Biochemist: The target is the calponin-homology (CH) domain of human Rho guanine nucleotide exchange factor 7: MNSAEQTVTWLITLGVLESPKKTISDPEGFLQASLKDGVVLCRLLERLLPGTIEKVYPEPRSESECLSNIREFLRGCGASLRLELLFPPSQPPQHLVTTILLSASTFDANDLYQGQNFNKVLSSLVTLNKVTA

The starting antibody Fv, numbered sequentially along each chain, is: VH: QVQLQQSGPRLVRPSQTLSLTCAISGDSISRRLLILSWIRQSPSRGLEWLGRTALRSGWINDYAVSVKSRITVNPDTSRNQFTLQLNSVTPEDTALYYCARFSVETIAFDIWGQGTLVTVSS VL: QSALTQPASVSGSPGQSITISCTGTSSDFGDNGFVSWYQQHPDKAPKVLLYEVNKRPSGVSSRFSGSKSGNTASLTISGLQAEDQADYHCSSYTYDFFAVFGGGTKLTVL

Modelled complex:
């Protein structure tokens, strides 16, 4: 199972992505299309780190609303990283969450929306899946 | 818009407990990124950070060394508010008390309550 | 508890530039280097003016600028205006991110 298939399966298992009705022949293409409006990413971050997402267009109707959602995901990752750095846990490191958040903030909104560099998006999600398992 | 609304008595006698309340509107006290503080101001000491509360794996509190033995900050999730208790007050605790939100995105206190002037006097 | 050192007062004439200093120890600044500035008009709560040394929130004039060198931060107000007459407070953060405030500076516009 390739990285895109594993990521699709993971997001469905978490309940942030709906199961497709048909067999997926192009998992990477399906993933990009499913994430493009930013809603699934915001749901993912809220599931992993509750209380991080502030403003989401749940049914975005324009490019600008989709980009706003993707940027909200990226903003939430950055703010959560700052929280972890500013208030380091007294427990052992715990760096797992920090590593996740550093990885998740490596792409731009248009890497996803326009597909200009979807490999960055996929790599970030693969890392999130790996360290949250 | 997030707003902080303060309430509490303006006169407290020496040796008693000062109690103030800060109610939050436009946000939830249980939100992960919400860090809430008490800060006081007097002519002799200026602004003085007293302590904070935040929800991490459970509620955590941190207090300034100068008041740590006398201060308690309590969240109240059911009323979406948090309180300051300062025990055994003296006239040197006379000050204008603020609650404030600390933002991890800006590293600043970006929202302040209106202030409550508390006088400690016989 | 420690406090950052600010001049008690500064003054300037309309159109001039003024600078307010804010100095502490290494422990007052921790290893983080964050500095915020607050403007406080009479009978009002403080309002954040600058954060992260030199960044302005939305709605704050570009006449307000900040800098930091070592353990001294500076607020500069250019093109001084009458409404700039207020108290100005700096804040830094310890290693544990406890806030440390300066004593405040009263700015008088002549």
């Amino acid at each position: 199972m390739n990285s895109a298939e594993q990521t699709v399966t993971w997001l469905i298992t978490l309940g942030v992505l709906e199961s497709p009705k048909k067999t997926i022949s192009d998992p990477e293409g399906f993933l990009q299309a499913s994430l493009k409006d930013g809603v699934v990413l915001c749901r993912l971050l809220e599931r992993l780190l509750p209380g991080t997402i502030e403003k989401v267009y749940p049914e975005p109707r324009s490019e600008s609303e989709c980009l706003s959602n993707i940027r909200e995901f990226l903003r939430g990752c950055g703010a959560s990283l700052r929280l972890e750095l500013l208030f380091p846990p007294s427990q052992p490191p715990q760096h797992l969450v920090t590593t996740i958040l550093l990885s998740a903030s490596t792409f731009d909104a248009n890497d996803l929306y326009q597909g200009q560099n979807f490999n960055k998006v996929l790599s970030s999600l693969v890392t999130l899946n790996k360290v949250t398992a | 818009q997030v707003q902080l609304q303060q309430s509490g008595p303006r006169l407290v006698r020496p040796s008693q407990t000062l109690s103030l309340t800060c109610a939050i509107s436009g946000d939830s006290i249980s939100r992960r990124l919400l860090i809430l503080s008490w800060i006081r101001q007097s002519p002799s000491r200026g602004l003085e950070w007293l302590g904070r509360t935040a929800l991490r794996s459970g509620w955590i509190n941190d207090y300034a060394v100068s008041v740590k033995s006398r201060i308690t900050v309590n969240p109240d999730t059911s009323r979406n508010q948090f309180t300051l208790q300062l025990n055994s007050v003296t006239p040197e605790d006379t000050a204008l008390y603020y609650c404030a939100r600390f933002s991890v995105e800006t590293i600043a206190f970006d929202i302040w309550g209106q202030g409550t002037l508390v006088t400690v006097s016989s | 508890q420690s406090a950052l050192t600010q001049p008690a007062s500064v003054s300037g004439s309309p159109g001039q530039s003024i600078t307010i200093s804010c100095t502490g120890t290494s422990s007052d600044f921790g290893d983080n280097g964050f500095v915020s500035w607050y403007q406080q008009h009479p009978d009002k709560a403080p309002k954040v003016l600058l954060y992260e040394v030199n960044k302005r929130p939305s709605g704050v004039s570009s006449r307000f600028s900040g800098s930091k060198s070592g353990n001294t931060a500076s607020l500069t107000i250019s093109g001084l205006q009458a409404e700039d007459q207020a108290d100005y407070h700096c804040s830094s953060y310890t290693y544990d991110f406890f806030a440390v405030f300066g004593g405040g500076t009263k700015l008088t516009v002549l």

Structural biologist: Every structure and binding effect we discuss is a computed prediction, and none is an experimental measurement.

Biochemist: What happens with VH S103R, VH I107V and VL Y93L?

Structural biologist: The variant ties by the score, so the starting design remains our template, the best so far. Unlike serine, VH R103 forms a salt bridge with target E54, but it sits near the positive target R75, and VH R31 loses its own bridge to E54. These effects may cancel. VH V107 packs against target R82, which isoleucine only brushes, and VL L93 grazes target L86.

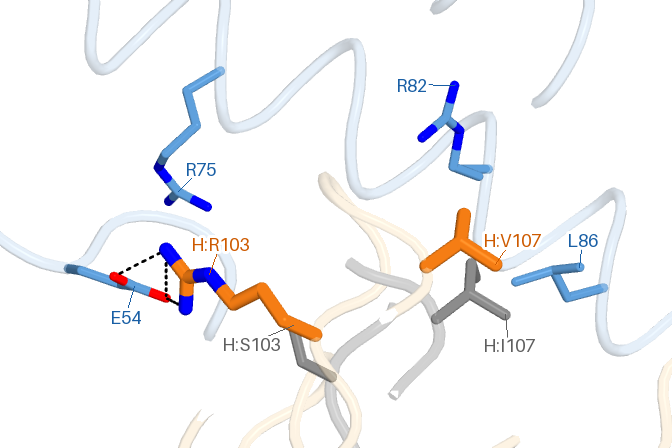
VH I107V and S103R are shown with target E54, R75, R82 and L86, with old side chains gray, new ones orange and target residues blue. Throughout, dashed lines are the polar contacts of just the one model drawn; the description keeps to bonds found in a majority of the models.

Biochemist: And VH R52M alone?

Structural biologist: It is inferior by the score. This CDR-H2 arginine rests against target F87. Methionine could in principle do likewise, but the variant has no reliable modelled pose, so contacts cannot explain the loss.

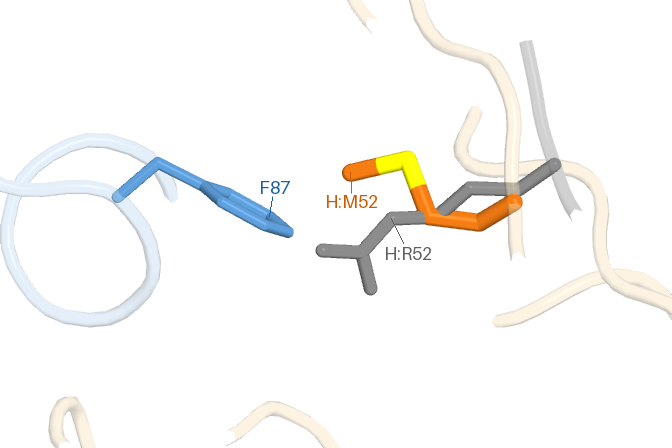
VH R52M is shown with target F87.

Biochemist: How about VH A54Y and S103R with VL F97S and A99V?

Structural biologist: That variant is superior by the score and becomes the template. In CDR-H2, VH Y54 reaches where alanine cannot, packing against target L83 and F87 and hydrogen-bonding to the backbone of target P88. VH R103 again pairs with target E54. VL F97S gives up packing on target L86, but VL F34 and Y93 now engage that residue, while VL position 99 still has no stable contact. The broader coverage may help, though no single replacement can take the credit.

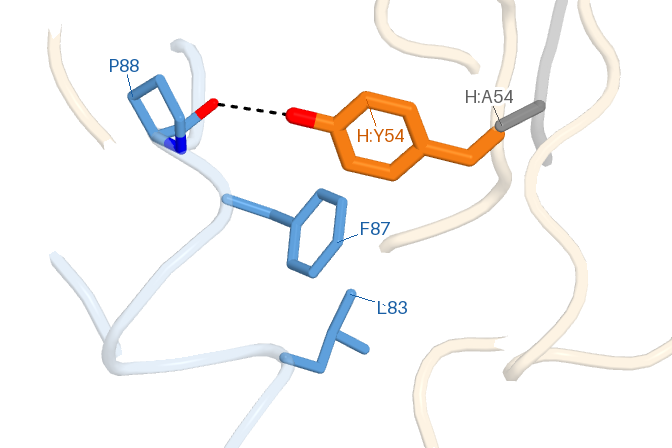
VH A54Y is shown with target L83, F87 and P88.

Biochemist: What do VH R32K, L33Y and R56W do?

Structural biologist: By the score, they give a far inferior variant. In the template, both arginines form salt bridges with target E84, and VH L33 lies against target T52, A79 and L83. Bulky rings might disrupt this arrangement, but the new pose is too uncertain to tell.

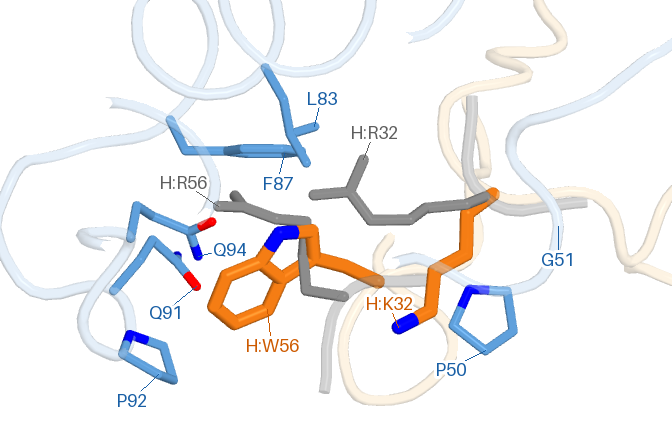
VH R56W and R32K are shown with target residues including P50, G51, L83 and F87.

Biochemist: What about VH L34N, in CDR-H1?

Structural biologist: It is slightly superior by the score and is carried forward. Neither side chain makes a lasting target contact. Nearby, VH R32 gains packing on target P50 but loses its bridge to target E84, and both VH R32 and L33 leave target L83. The contacts do not readily explain the small gain.

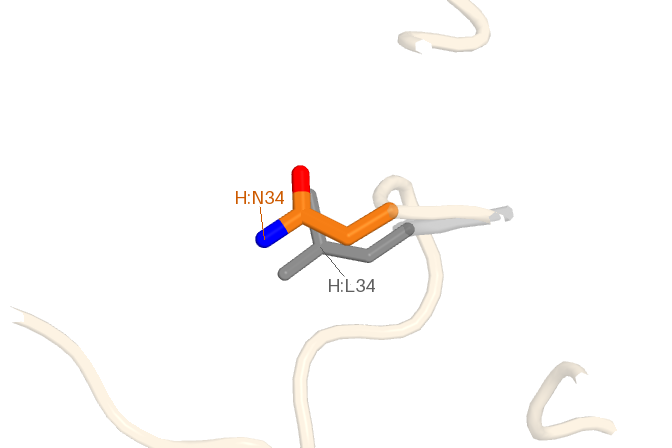
VH L34N is shown, with no target residue close enough to draw.

Biochemist: And VL Y93L by itself?

Structural biologist: It is level with the template by the score and is not kept. The CDR-L3 tyrosine packs against target L86 and F87 and hydrogen-bonds to the L86 backbone. Leucine keeps only the F87 contact, but VL S97 takes over the hydrogen bond, which may compensate.

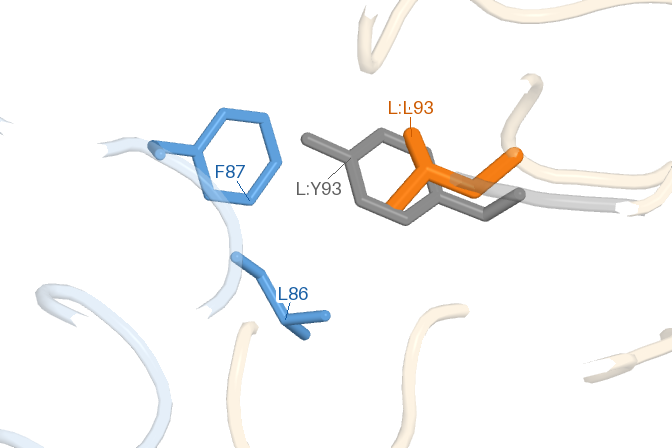
VL Y93L is shown with target L86 and F87.

Biochemist: Suppose VL Y93L comes with VL F34Y and VH R31K?

Structural biologist: The score is about the same, and the template stays. VH K31 preserves arginine's hydrogen bond to the backbone of target I53, while its packing moves from target E54 to G51. VL Y34 adds target R82 to phenylalanine's contact with target L86, and VL L93 packs only on L86.

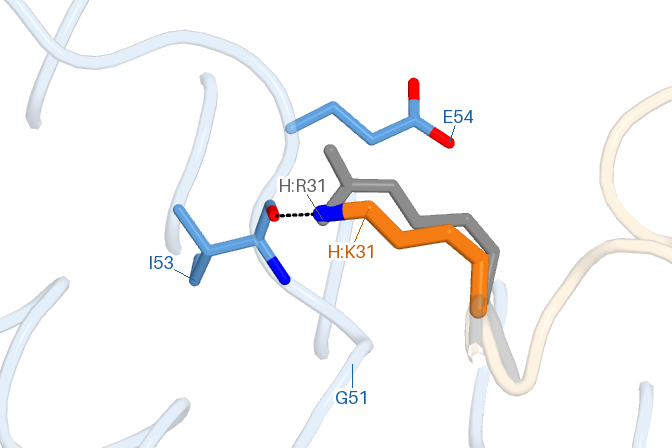
VH R31K is shown with target G51, I53 and E54.

Biochemist: What does VH R31K do alone?

Structural biologist: It also ties by the score and is left out. Lysine makes the same packing shift and keeps the bond to target I53, suggesting that either long, positive side chain can serve this backbone.

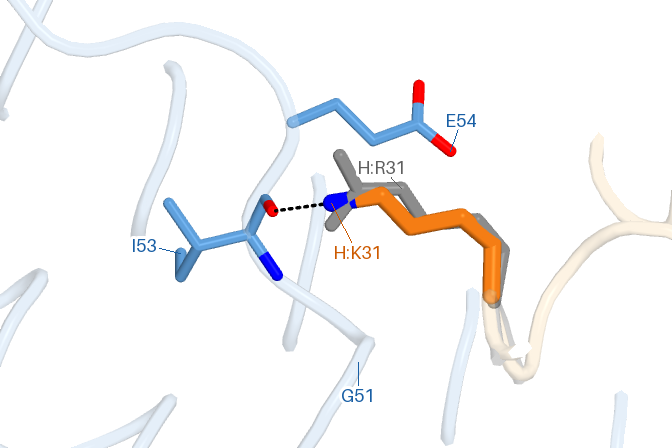
The single replacement VH R31K is shown with target G51, I53 and E54.

Biochemist: How do VH R32L, VH I60H and VL Y93I fare?

Structural biologist: The combination is inferior by the score. VH L32 retains the backbone hydrogen bond with target G51 but trades target L49 and P50 for T52 and L83. VH H60 loses isoleucine's contact with target S90, and VL I93 only skims target L86. Any of these could contribute.

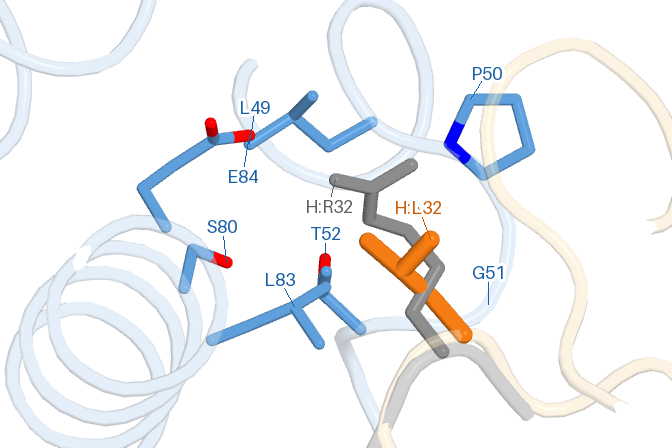
VH R32L is shown with target residues including L49, P50, G51, T52 and L83.

Biochemist: And VH R32T on its own?

Structural biologist: That too is inferior by the score. Threonine keeps the backbone pairing with target G51 and adds a hydrogen bond there, yet misses target L49 and P50. Leucine misses them as well, so arginine's reach along this loop, or its charge, probably matters.

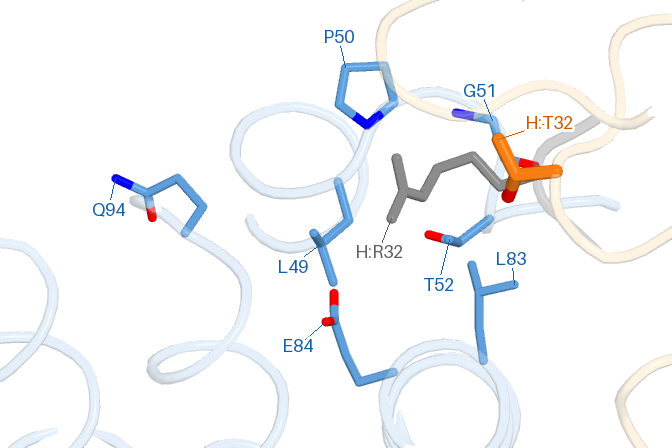
VH R32T is shown with target residues including L49, P50 and G51.

Biochemist: What about VH R31K with VL N32Y and Y93L?

Structural biologist: By the score it matches the template, which stays. VL Y32 packs against target L86, which asparagine hardly reaches, but VL F34 loses that contact, so this looks like an exchange. VH K31 still bonds to target I53, and VL S97 supplies the hydrogen bond that VL L93 cannot.

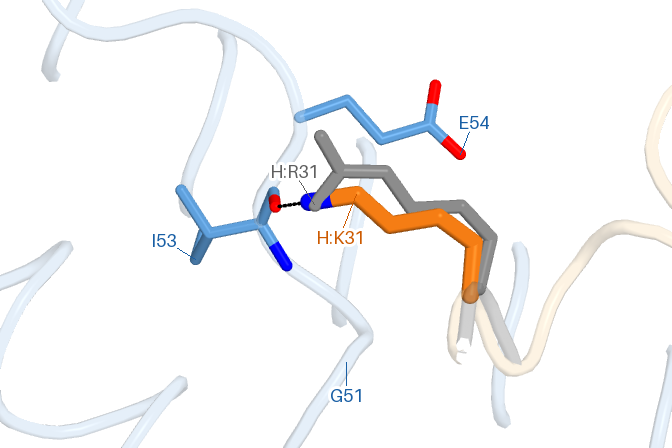
VH R31K in this variant is shown with target G51, I53 and E54.

Biochemist: And VH I107V with VL F34Y and Y93L?

Structural biologist: This variant is superior by the score, and all three replacements enter the template. VH V107 keeps isoleucine's packing on target R82 and L86, while the ring at VL position 34 moves from L86 to R82. VL L93 covers target L86 and F87, with VL S97 bonding to the L86 backbone. Elsewhere, VH R32 gains a hydrogen bond to the backbone of target P50 and regains target L83. Each replacement also appears in a tied variant, so the benefit may depend on how they fit together.

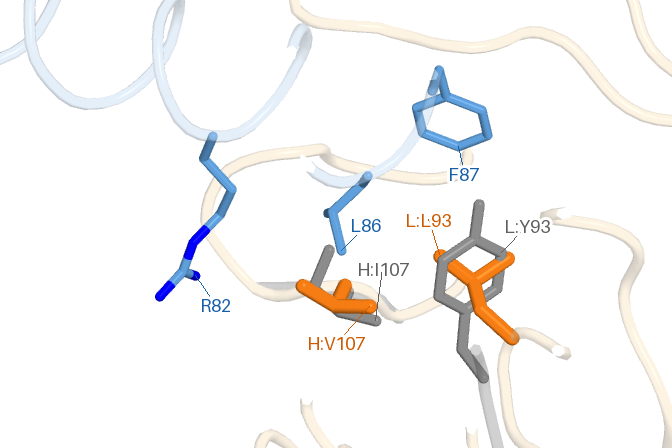
VH I107V and VL Y93L are shown with target R82, L86 and F87.

Biochemist: What comes of VH R103D, VH E105D and VL L93F?

Structural biologist: The result is far inferior by the score. VH D103 loses the salt bridge to target E54 and finds no stable partner. VH D105 still pairs with target R75, but the shorter side chain leaves target A79. VL F93 retains leucine's contacts, so I suspect the CDR-H3 replacements.

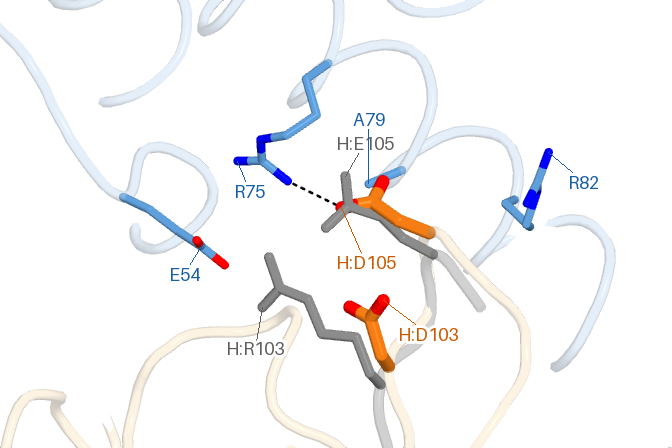
VH E105D and R103D are shown with target E54, R75, A79 and R82.

Biochemist: How about S30H, L55V, V104W and V107L, all in VH?

Structural biologist: Together they are far inferior by the score. VH positions 30 and 55 remain marginal contacts, and VH L107 keeps valine's partners. VH W104 packs on target L83 and L86 where valine packs on R82 and L83, while VH I35 and R52 both lose target F87. The large indole may push the surfaces out of register, though its effect is not isolated.

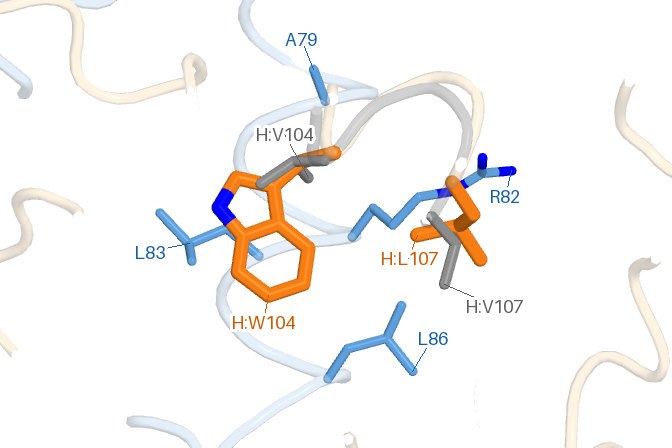
VH V104W and V107L are shown with target A79, R82, L83 and L86.

Biochemist: What about VH R31K and E105D with VL N32Y?

Structural biologist: By the score, that variant is inferior. VH D105 keeps the salt bridge to target R75 but loses glutamate's packing on R75 and A79. VH K31 holds the target I53 backbone, and VL Y32 meets target L86. Both are tolerated on an earlier template, which points toward the shortened acid as the cause.

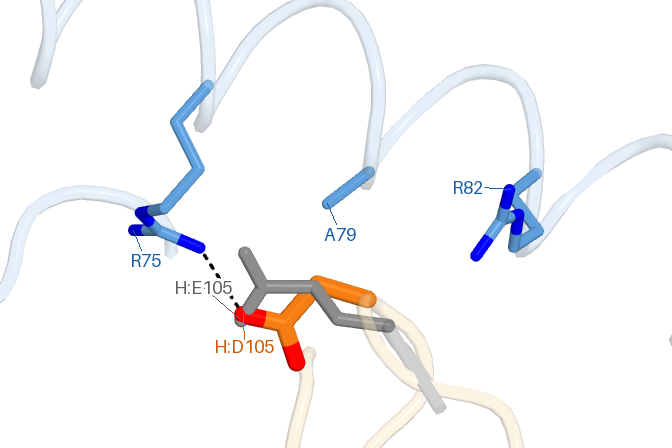
VH E105D is shown with target R75, A79 and R82.

Biochemist: And VH R103D alone?

Structural biologist: It is far inferior by the score. The bridge from this position to target E54 disappears. VH R31 pairs with E54 instead, but approaches target R75 and loses its bond to target I53. Since the first variant introduces VH R103 without a net gain, the damage may reflect placing an acid near target E54 as well as removing arginine.

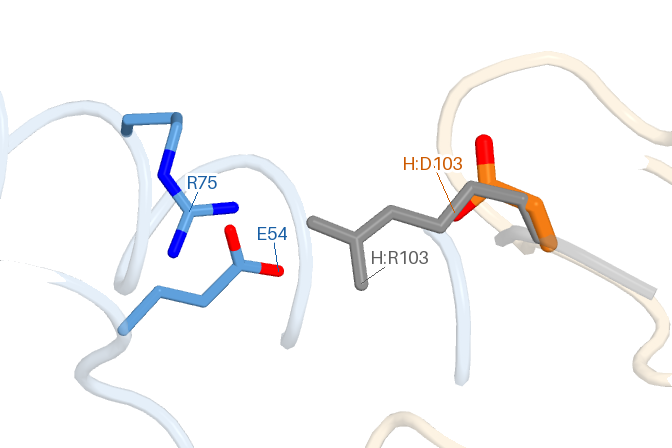
VH R103D is shown with target E54 and R75.

Biochemist: What does VH I35M do?

Structural biologist: It is comparable by the score, so the template stands. Both side chains pack against target F87, suggesting that this CDR-H1 position accepts either hydrophobic shape.

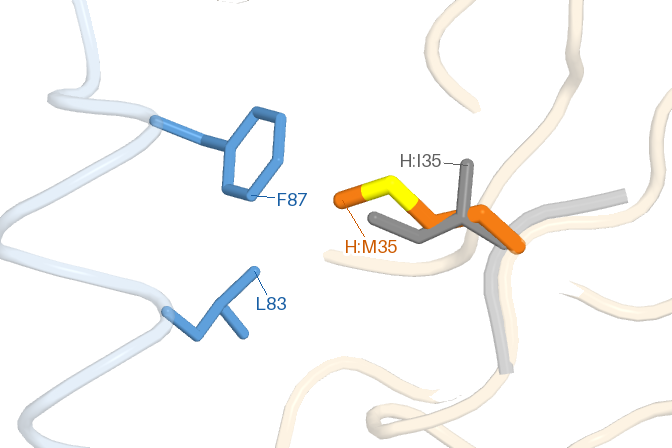
VH I35M is shown with target L83 and F87.

Biochemist: Which design is best overall?

Structural biologist: The one carrying VH L34N, A54Y, S103R and I107V with VL F34Y, Y93L, F97S and A99V. It is far superior to the start by the score, and its interface is predicted with confidence. Its sequence is: VH: QVQLQQSGPRLVRPSQTLSLTCAISGDSISRRLNILSWIRQSPSRGLEWLGRTYLRSGWINDYAVSVKSRITVNPDTSRNQFTLQLNSVTPEDTALYYCARFRVETVAFDIWGQGTLVTVSS VL: QSALTQPASVSGSPGQSITISCTGTSSDFGDNGYVSWYQQHPDKAPKVLLYEVNKRPSGVSSRFSGSKSGNTASLTISGLQAEDQADYHCSSLTYDSFVVFGGGTKLTVL

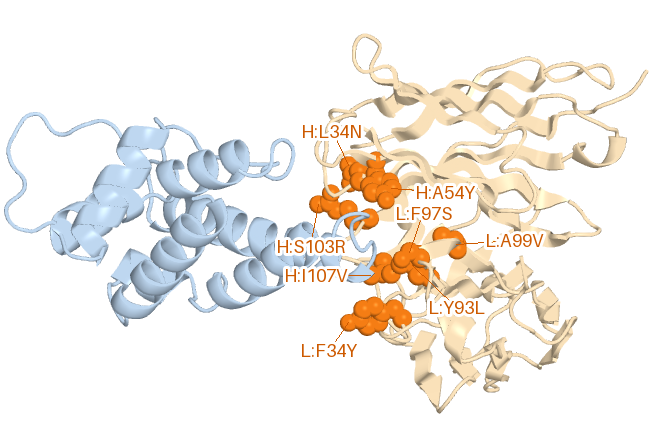
The whole final complex is shown with the target pale blue, the binder pale orange and side chains that differ from the start as orange spheres.

Biochemist: So what does this target want from a binder?

Structural biologist: The predictions favor hydrophobic cover for target L83, L86 and F87, supplied by VH I35, F102, V104 and V107 and VL L93, with VH R52 also against F87. Around that patch they favor complementary charges: VH R103 for target E54, VH E105 for target R75, VH R56 for target E84 and VL E52 for target R82. Exposed target backbone suits hydrogen-bond donors, with arginine or lysine at VH position 31, arginine at VH position 32 and serine at VL position 97.

The clearest things to avoid are aspartate at VH position 103, threonine at VH position 32 and methionine at VH position 52. With less certainty, because those replacements come in groups, the predictions also disfavor shortening VH E105 or putting large aromatic rings at VH positions 33, 56 and 104.